# Nanobody design against a Halobacterium PadR family regulator

Our target was a PadR family transcription regulator from Halobacterium.

Target sequence: MSGETQSYPELPVSPRAVLPAFQMLSAPQRDTFVAVLQLVDDGTPPSGMRVVSRVERLGQPSSQQTIYRALSELQEYGYLRQFDGEGRAQQYVPTRNGVAAFWSAREMEARAVLS

Starting nanobody, numbered sequentially along the chain: EVQLVESGGGVVQPGGSLRLSCAASGSDFSDFDMAWYRQAPGKQRELVALITSVGLTISADSVKGRFTISRVNAKDTVYLQMNSLRPEDTALYYCYMSSDDIFSEEEYWGQGTLVTVSS

The two are predicted to dock like this:
Amino acid sequence: MSGETQSYPELPVSPRAVLPAFQMLSAPQRDTFVAVLQLVDDGTPPSGMRVVSRVERLGQPSSQQTIYRALSELQEYGYLRQFDGEGRAQQYVPTRNGVAAFWSAREMEARAVLS
Amino acid sequence: EVQLVESGGGVVQPGGSLRLSCAASGSDFSDFDMAWYRQAPGKQRELVALITSVGLTISADSVKGRFTISRVNAKDTVYLQMNSLRPEDTALYYCYMSSDDIFSEEEYWGQGTLVTVSS
Repeated sequence: MSGETQSYPELPVSPRAVLPAFQMLSAPQRDTFVAVLQLVDDGTPPSGMRVVSRVERLGQPSSQQTIYRALSELQEYGYLRQFDGEGRAQQYVPTRNGVAAFWSAREMEARAVLS
Repeated sequence: EVQLVESGGGVVQPGGSLRLSCAASGSDFSDFDMAWYRQAPGKQRELVALITSVGLTISADSVKGRFTISRVNAKDTVYLQMNSLRPEDTALYYCYMSSDDIFSEEEYWGQGTLVTVSS
């Protein structure tokens, strides 16, 4: 980041969705969302079990139950959506608003470090 | 009125390629997630590939490395590039468009385009 204020891509927040700021999410919620992003970046369908495995690789002591709860909560908040995948496996994808919230948090962290 | 029009299906030999297109109208295309689903006779409809409104993609394990989804928002069009086709890819392929707003029930399906892979 150049240190000047940049306009982020403005994504309309749905009138029905209220997204908490990414920094206000719990640690399991943040780790779960990052795991979904990493799976999508790898081109791997983000099934619930793959998300669990990815969070475990991050070295976080989160149970499978905690991670599935985080997936549900992220959907309620509007960070994630579910799709039916192969063999009825649920796939989780980030929403436009979830990605925007994540970027905003990362930008704020970068500015705090550089100030 | 939202409409999705698929094209590009046809008959191809194993190992061949096809490119499917789905043109959308009547919506603000850039705000929607797009996907391709397929259904073979006697099987459940399954997700083939999905591309979000911000360009993130996923593909089913069965097609990963062979099929690529892409979108061109300026043309209101989503594509599926299908390479290294196999007989098991034979199916009716559907374009799917949905809002990523969890409170919206907006979703739309195309009529489907038939892909047949046979020698």

The structures and binding effects you will meet here, however plausible, were computed rather than measured.

## 1. Positions 31, 100 and 102

Our model suggested that swapping aspartate 31 to glutamate, aspartate 100 to tyrosine and isoleucine 102 to threonine severely hindered recognition of the target. In the starting binder, Asp31 of CDR1 formed a salt bridge with target Arg96. In CDR3, Asp100 hydrogen-bonded to that arginine's backbone, and Ile102 lay against target Glu76 and Gly78. The variant could not be placed reliably, and we could not single out a culprit.

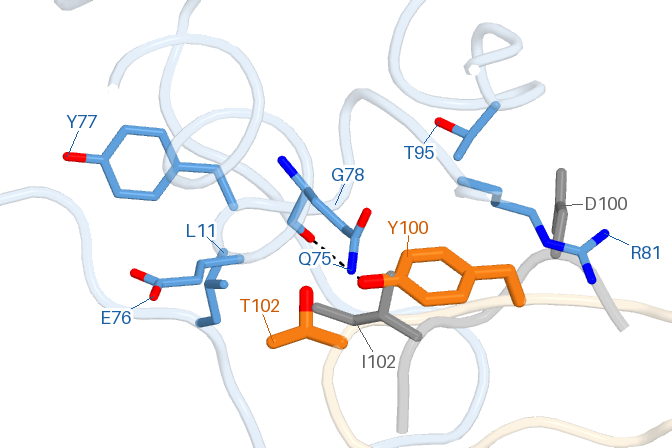
Binder Tyr100 and Thr102 near target Gly78, Arg81 and Thr95, with old side chains gray, new ones orange and target residues blue. These views use one predicted model apiece and draw its polar contacts as dashes; the text counts only contacts that most of the models share.

## 2. Position 100

Next came aspartate 100 to serine alone, and predicted binding was far weaker than that of the running best, still our starting design. Asp100 had rested on target Thr95 while bonding to the Arg96 backbone. With serine, no credible complex emerged. Arg96 sits at the start of a helix, where exposed backbone NH groups welcome a carboxylate, so a short, neutral side chain was probably a poor substitute.

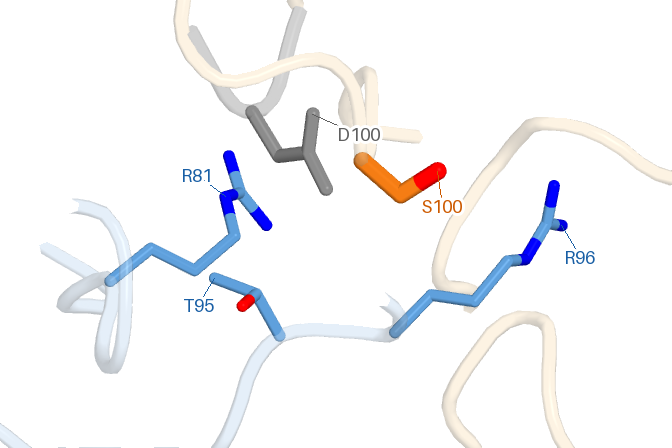
Aspartate 100 to serine, beside target Arg81, Thr95 and Arg96.

## 3. Position 56

Applied to this binder, leucine 56 to isoleucine was predicted to be detrimental to binding. In CDR2, Leu56 had touched target Val40 and Pro94. Isoleucine kept only Val40, although binder Ile58 picked up target Val93. Branching closer to the backbone may have suited this hydrophobic patch less well.

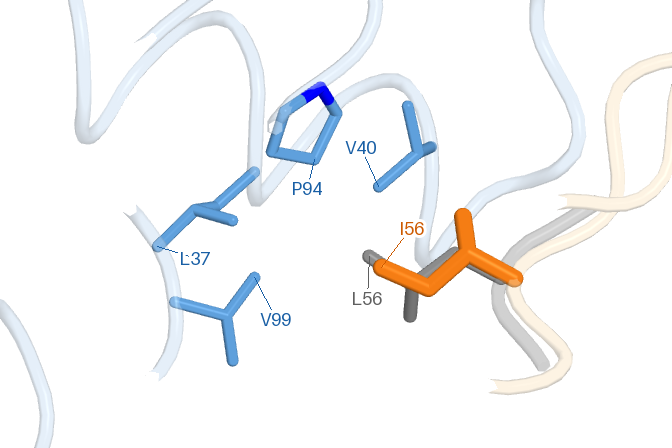
Leucine 56 to isoleucine, near target Val40 and Pro94.

## 4. Positions 58, 103 and 104

In the presence of isoleucine 58 to leucine, phenylalanine 103 to lysine and serine 104 to threonine, modelled binding appeared diminished. Binder Leu58 still met target Val40 and Pro46, and position 104 remained disengaged. Lys103 kept target Ala17 but lost Arg16, perhaps through charge repulsion. Binder Lys64 also lost its hydrogen bond to target Thr44, so there was more than one suspect.

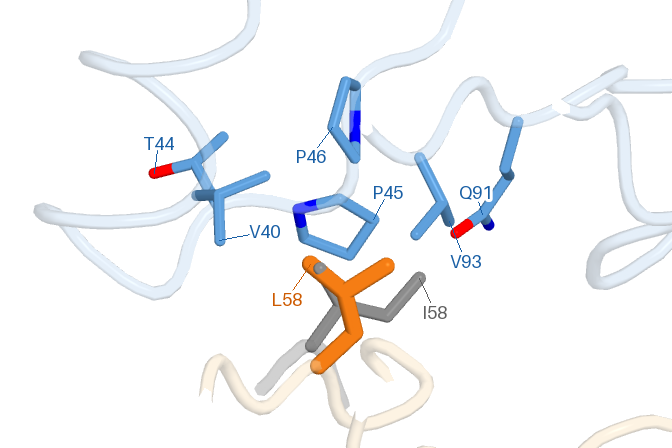
Isoleucine 58 to leucine, among target Val40, Thr44 and Pro46.

## 5. Position 98

Introducing serine 98 to glutamine left predicted affinity essentially unchanged. This CDR3 position traded a hydrogen bond to target Arg81 for contact with Phe83. Binder Asp33 likewise exchanged its Arg81 salt bridge for Phe83, while framework Tyr37 and Leu47 reached target Asp84 and Gly85. Gains and losses seemed to cancel, and we kept serine.

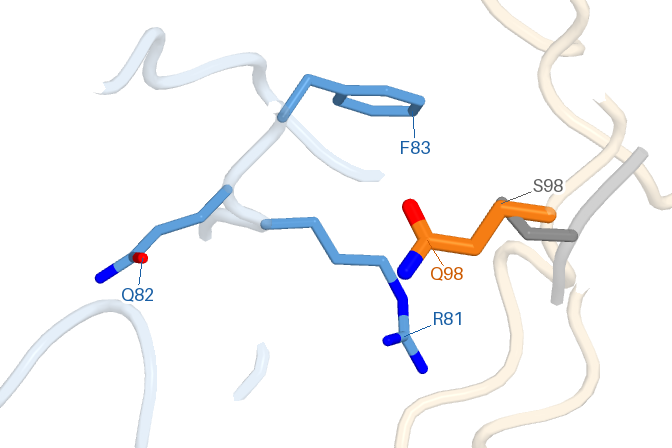
Serine 98 to glutamine, beside target Arg81, Gln82 and Phe83.

## 6. Positions 96, 99 and 100

Introduced into the running best, tyrosine 96 to phenylalanine, serine 99 to threonine and aspartate 100 to glutamate produced a loss in computed binding. Yet binder Phe96 sat more firmly on target Phe83, and Thr99 kept the backbone bond to target Arg81. Glu100 held on to the target's Arg96 backbone and added a salt bridge with that residue. The contacts did not explain this result.

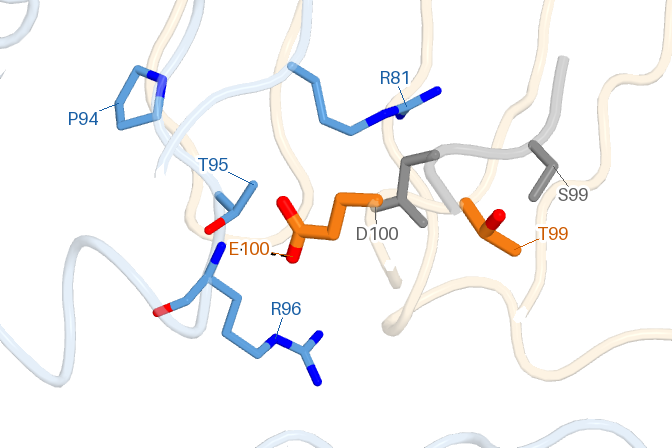
Aspartate 100 to glutamate and serine 99 to threonine, near target Arg81, Thr95 and Arg96.

## 7. Positions 33, 53 and 98

Our model suggested that aspartate 33 to leucine, serine 53 to isoleucine and serine 98 to threonine greatly hindered recognition. No dependable arrangement was found. Binder Ser53 had only grazed target Arg96, but Asp33 and Ser98 had both engaged target Arg81. Disturbing that arginine's polar partners may have contributed.

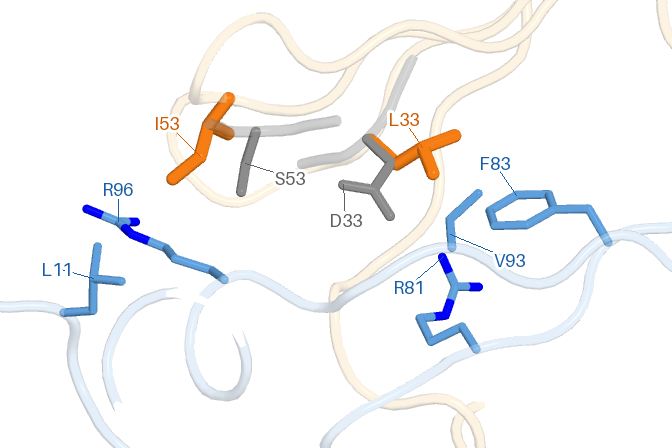
Aspartate 33 to leucine and serine 53 to isoleucine, laid onto the earlier pose near target Arg81, Phe83 and Arg96.

## 8. Positions 50, 99 and 103

We then assessed leucine 50 to tyrosine, serine 99 to isoleucine and phenylalanine 103 to leucine, and expected binding fell far below that of the running best. The original residues had contacted target Phe83, Arg81 and the Arg16 loop, respectively. Tyrosine might have crowded Phe83, but with no trustworthy structure that remained a guess.

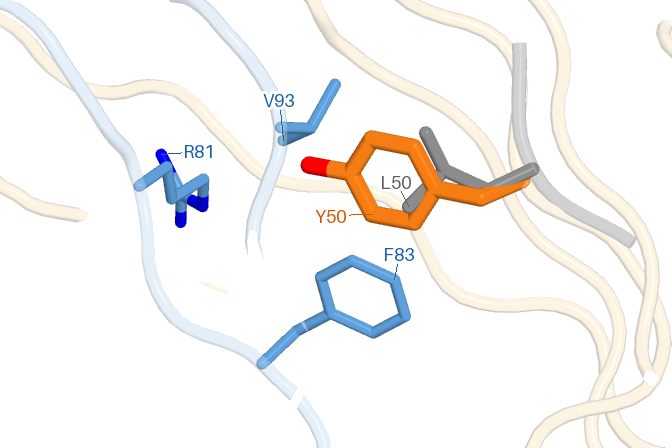
Leucine 50 to tyrosine, near target Arg81, Phe83 and Val93.

## 9. Positions 33, 58 and 103

Together, aspartate 33 to serine, isoleucine 58 to alanine and phenylalanine 103 to glycine were predicted to be highly detrimental. The binder no longer settled convincingly on the target. Notice that every side chain shrank, plausibly giving up the salt bridge to target Arg81 along with nonpolar cover for Val40, Pro46, Arg16 and Ala17.

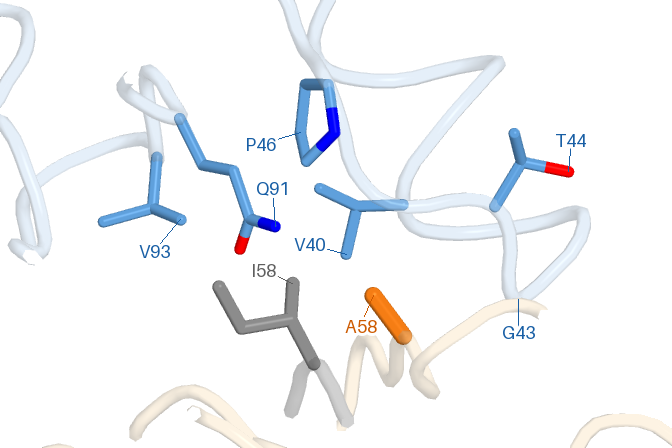
Isoleucine 58 to alanine, facing target Val40, Pro46 and Val93.

## 10. Position 53

With serine 53 to valine, predicted binding appeared enhanced. Serine in this CDR2 position had scarcely reached target Arg96, whereas valine nestled against it. Arginine has a hydrocarbon stem beneath its charged tip, and covering that stem probably helped. Although binder Ser62 lost a backbone bond to target Glu86, this variant became the running best.

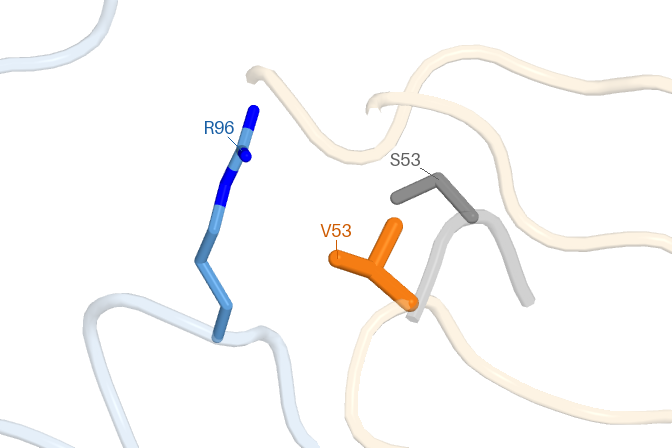
Serine 53 to valine, beside target Arg96.

## 11. Positions 28, 100 and 106

Introducing aspartate 28 to threonine, aspartate 100 to tyrosine and glutamate 106 to aspartate sharply decreased predicted affinity. No reliable complex formed in the model. Binder positions 28 and 106 had made no lasting contact, while Asp100 by now held target Arg96 through a salt bridge as well as the backbone bond. Losing that carboxylate was the likeliest cause, as the serine swap had suggested.

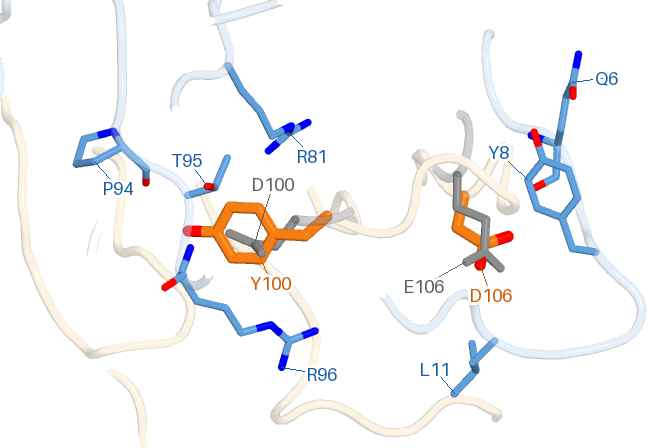
Aspartate 100 to tyrosine and glutamate 106 to aspartate, laid onto the earlier pose with target Arg81, Thr95 and Arg96.

## 12. Positions 54, 98 and 102

Introduced into the running best, valine 54 to leucine, serine 98 to glutamine and isoleucine 102 to valine produced a gain in modelled binding. The longer binder Leu54 kept target Arg96 and reached Val99 on the same helix. Gln98 lay across target Arg81 and Phe83, and Val102 added Arg81 to its Gly78 contact.

Elsewhere, binder Asp33 lost its salt bridge, but Ile58 spread onto target Gly43 and Thr44, and Ser59 bonded to Gly43, backbone to backbone. Glutamine alone had been neutral earlier, and no single swap could claim the credit. We carried all three forward with Val53.

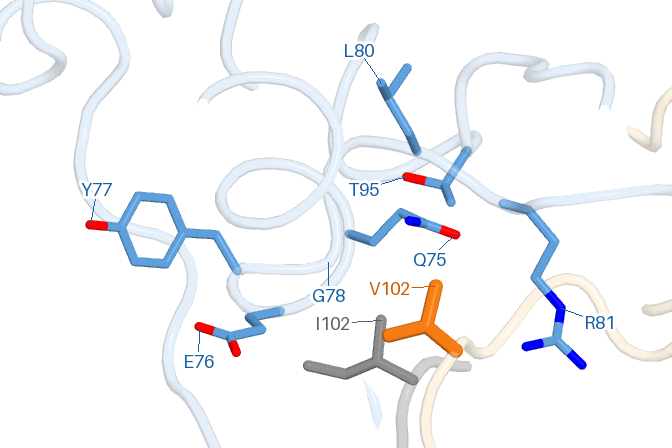
Isoleucine 102 to valine, near target Gly78, Leu80 and Arg81.

## 13. Position 58

Our model suggested that isoleucine 58 to threonine severely impaired recognition. Binder Ile58 had fitted against target Val40 and the loop from Gly43 to Pro46. Threonine keeps the branching but is smaller and carries a hydroxyl, and it left the binding geometry unresolved. This niche seemed to favor a larger nonpolar side chain.

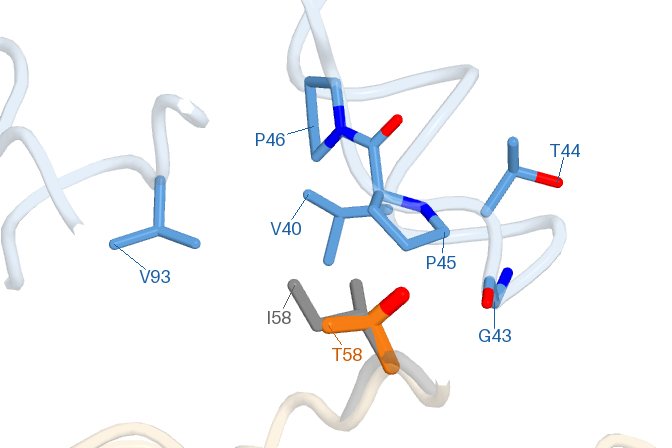
Isoleucine 58 to threonine, laid onto the earlier pose beside target Val40 and the Gly43 to Pro46 loop.

## 14. Position 104

For the serine 104 to alanine variant, computed binding was on par with that of the running best. The backbone of binder Ser104 had hydrogen-bonded to target Arg81, whereas alanine made no persistent contact. That bond apparently contributed little, and serine stayed.

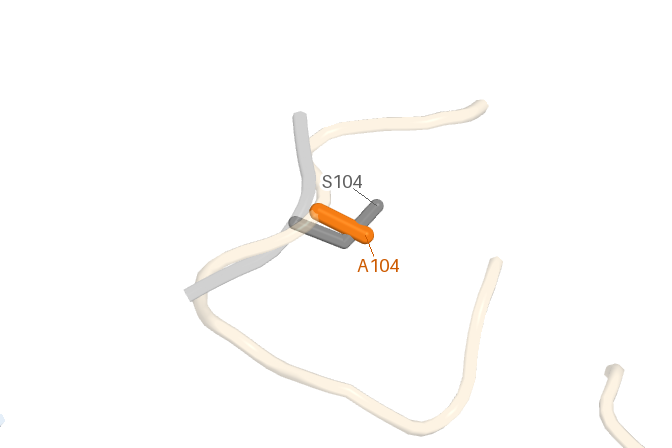
Serine 104 to alanine, with no target residue near enough to be drawn.

## 15. Positions 57, 58 and 99

Applied together, threonine 57 to serine, isoleucine 58 to threonine and serine 99 to proline were predicted to be very damaging. The model could not position this variant with confidence. Binder Thr57 had only brushed the target, and proline might have distorted the backbone that bonded to target Arg81. But remember, Thr58 alone had already done comparable harm.

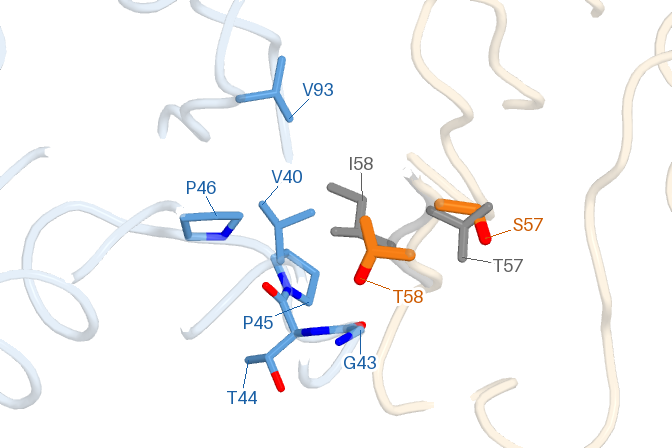
Isoleucine 58 to threonine and threonine 57 to serine, laid onto the earlier pose near target Val40, Gly43 and Pro46.

## 16. Positions 58, 102 and 103

In the presence of isoleucine 58 to serine, valine 102 to isoleucine and phenylalanine 103 to leucine, predicted binding appeared reduced. Binder Ser58 merely skimmed the target's Gly43 loop, and Ser59 lost its bond there. Ile102 let go of target Arg81, while Leu103 shifted from Arg16 to Pro15. New framework contacts apparently did not compensate. Why this variant suffered less than those with Thr58 was unclear.

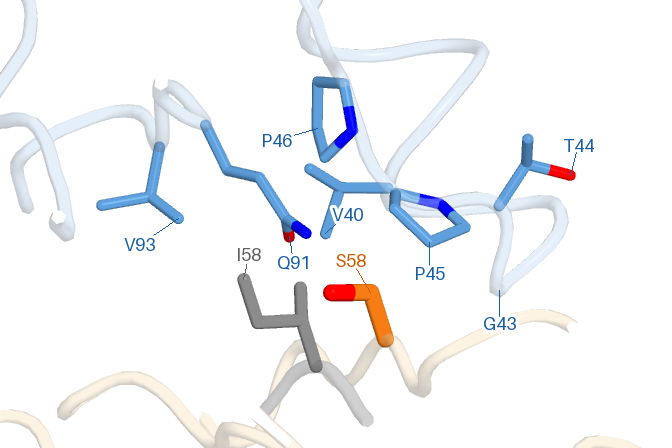
Isoleucine 58 to serine, near target Val40, Gly43 and Pro46.

## 17. Positions 59, 101 and 102

Introducing serine 59 to glutamine, aspartate 101 to glutamine and valine 102 to glutamine left expected affinity about the same. Binder Gln59 preserved the bond to target Gly43, which needed only backbone atoms. Gln101 hydrogen-bonded to target Ser14, and Gln102 to the backbones of Val18 and Tyr77. However, binder positions 102 and 103 lost target Arg81 and Arg16, respectively, perhaps offsetting those gains. The running best stood.

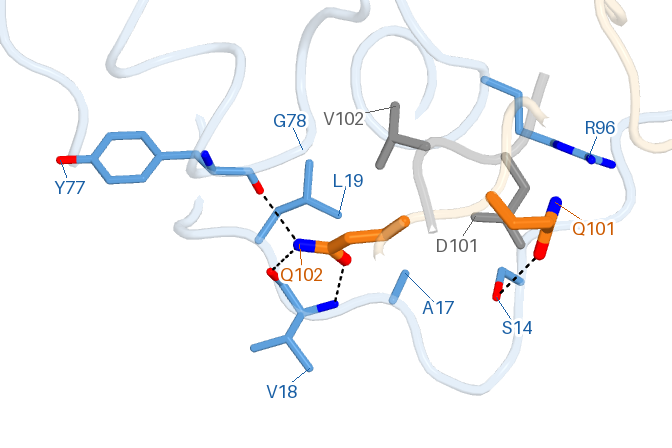
Valine 102 and aspartate 101, each swapped to glutamine, near target Ser14, Val18 and Tyr77.

## 18. Positions 98, 101 and 103

Introduced into the running best, glutamine 98 to asparagine, aspartate 101 to tyrosine and phenylalanine 103 to proline lowered modelled binding. The shorter binder Asn98 kept target Arg81 but missed Phe83. Tyr101, like the aspartate before it, made only glancing contact, and Pro103 lost target Arg16. Binder Asp33 regained its Arg81 salt bridge, which seemingly could not make up for the lost packing.

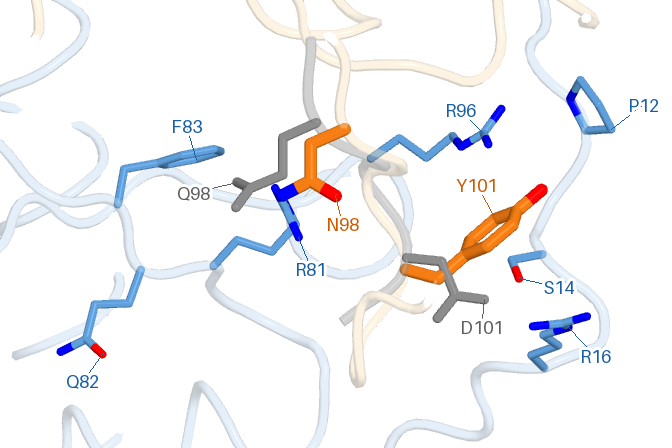
Glutamine 98 to asparagine and aspartate 101 to tyrosine, near target Arg16, Arg81 and Phe83.

## 19. Positions 30, 50 and 101

Our model suggested that serine 30 to proline, leucine 50 to valine and aspartate 101 to leucine drastically hindered recognition. No convincing complex remained. Binder Ser30 and Asp101 had been marginal to the interface, whereas Leu50 had leaned on target Phe83. Valine may have been too short, though proline could also have reshaped CDR1.

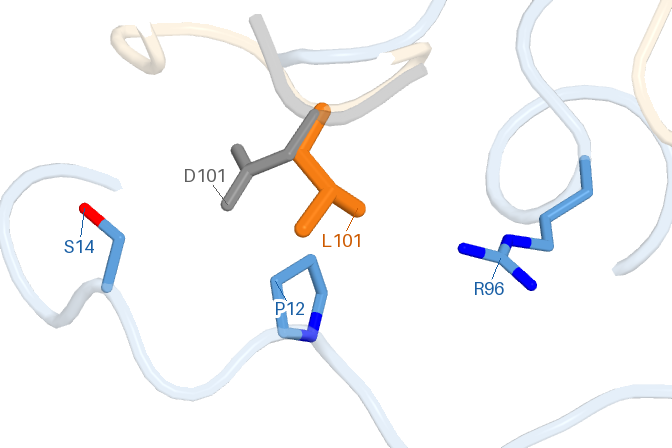
Aspartate 101 to leucine, laid onto the earlier pose near target Pro12, Ser14 and Arg96.

## What the predictions favored

The best design overall was variant 12, carrying Val53, Leu54, Gln98 and Val102. It was predicted to bind far better than the start, with moderate confidence in its interface.

Final sequence: EVQLVESGGGVVQPGGSLRLSCAASGSDFSDFDMAWYRQAPGKQRELVALITVLGLTISADSVKGRFTISRVNAKDTVYLQMNSLRPEDTALYYCYMQSDDVFSEEEYWGQGTLVTVSS

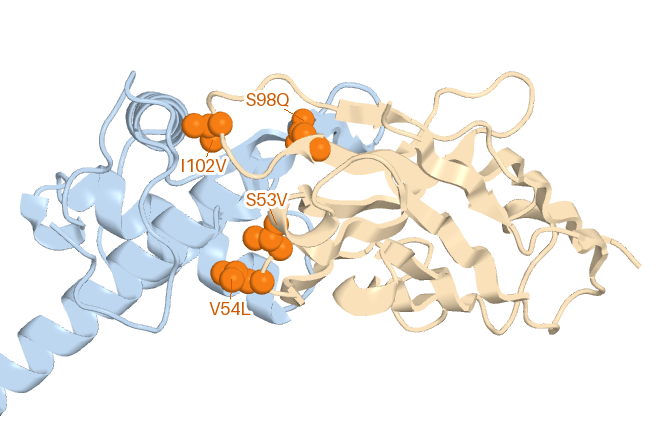
The final complex, with the target pale blue, the binder pale orange and side chains that differ from the start as orange spheres.

So what did this target want? Around its Arg96, the predictions favored acidic and nonpolar partners together: binder Asp100 and Asp31 for the charge, Val53 against the side chain, and Leu54 extending to target Val99. At target Val40 and the Gly43 to Pro46 loop, they favored binder Leu56 and Ile58, with a backbone bond from position 59. On the target's Arg81 and Phe83 strand, binder Leu50, Gln98 and Val102 supplied packing and Ser99 a backbone bond, although the evidence there came mostly from combined swaps.

The clearest things to avoid were removing the carboxylate at binder position 100, putting a small or polar residue at 58, and replacing Leu56 with isoleucine. Swaps at 50 and 103 also appeared only in weaker variants, though never alone. Positions 59 and 104 looked more forgiving, and extra hydrogen bonds or salt bridges did not by themselves guarantee better predicted binding.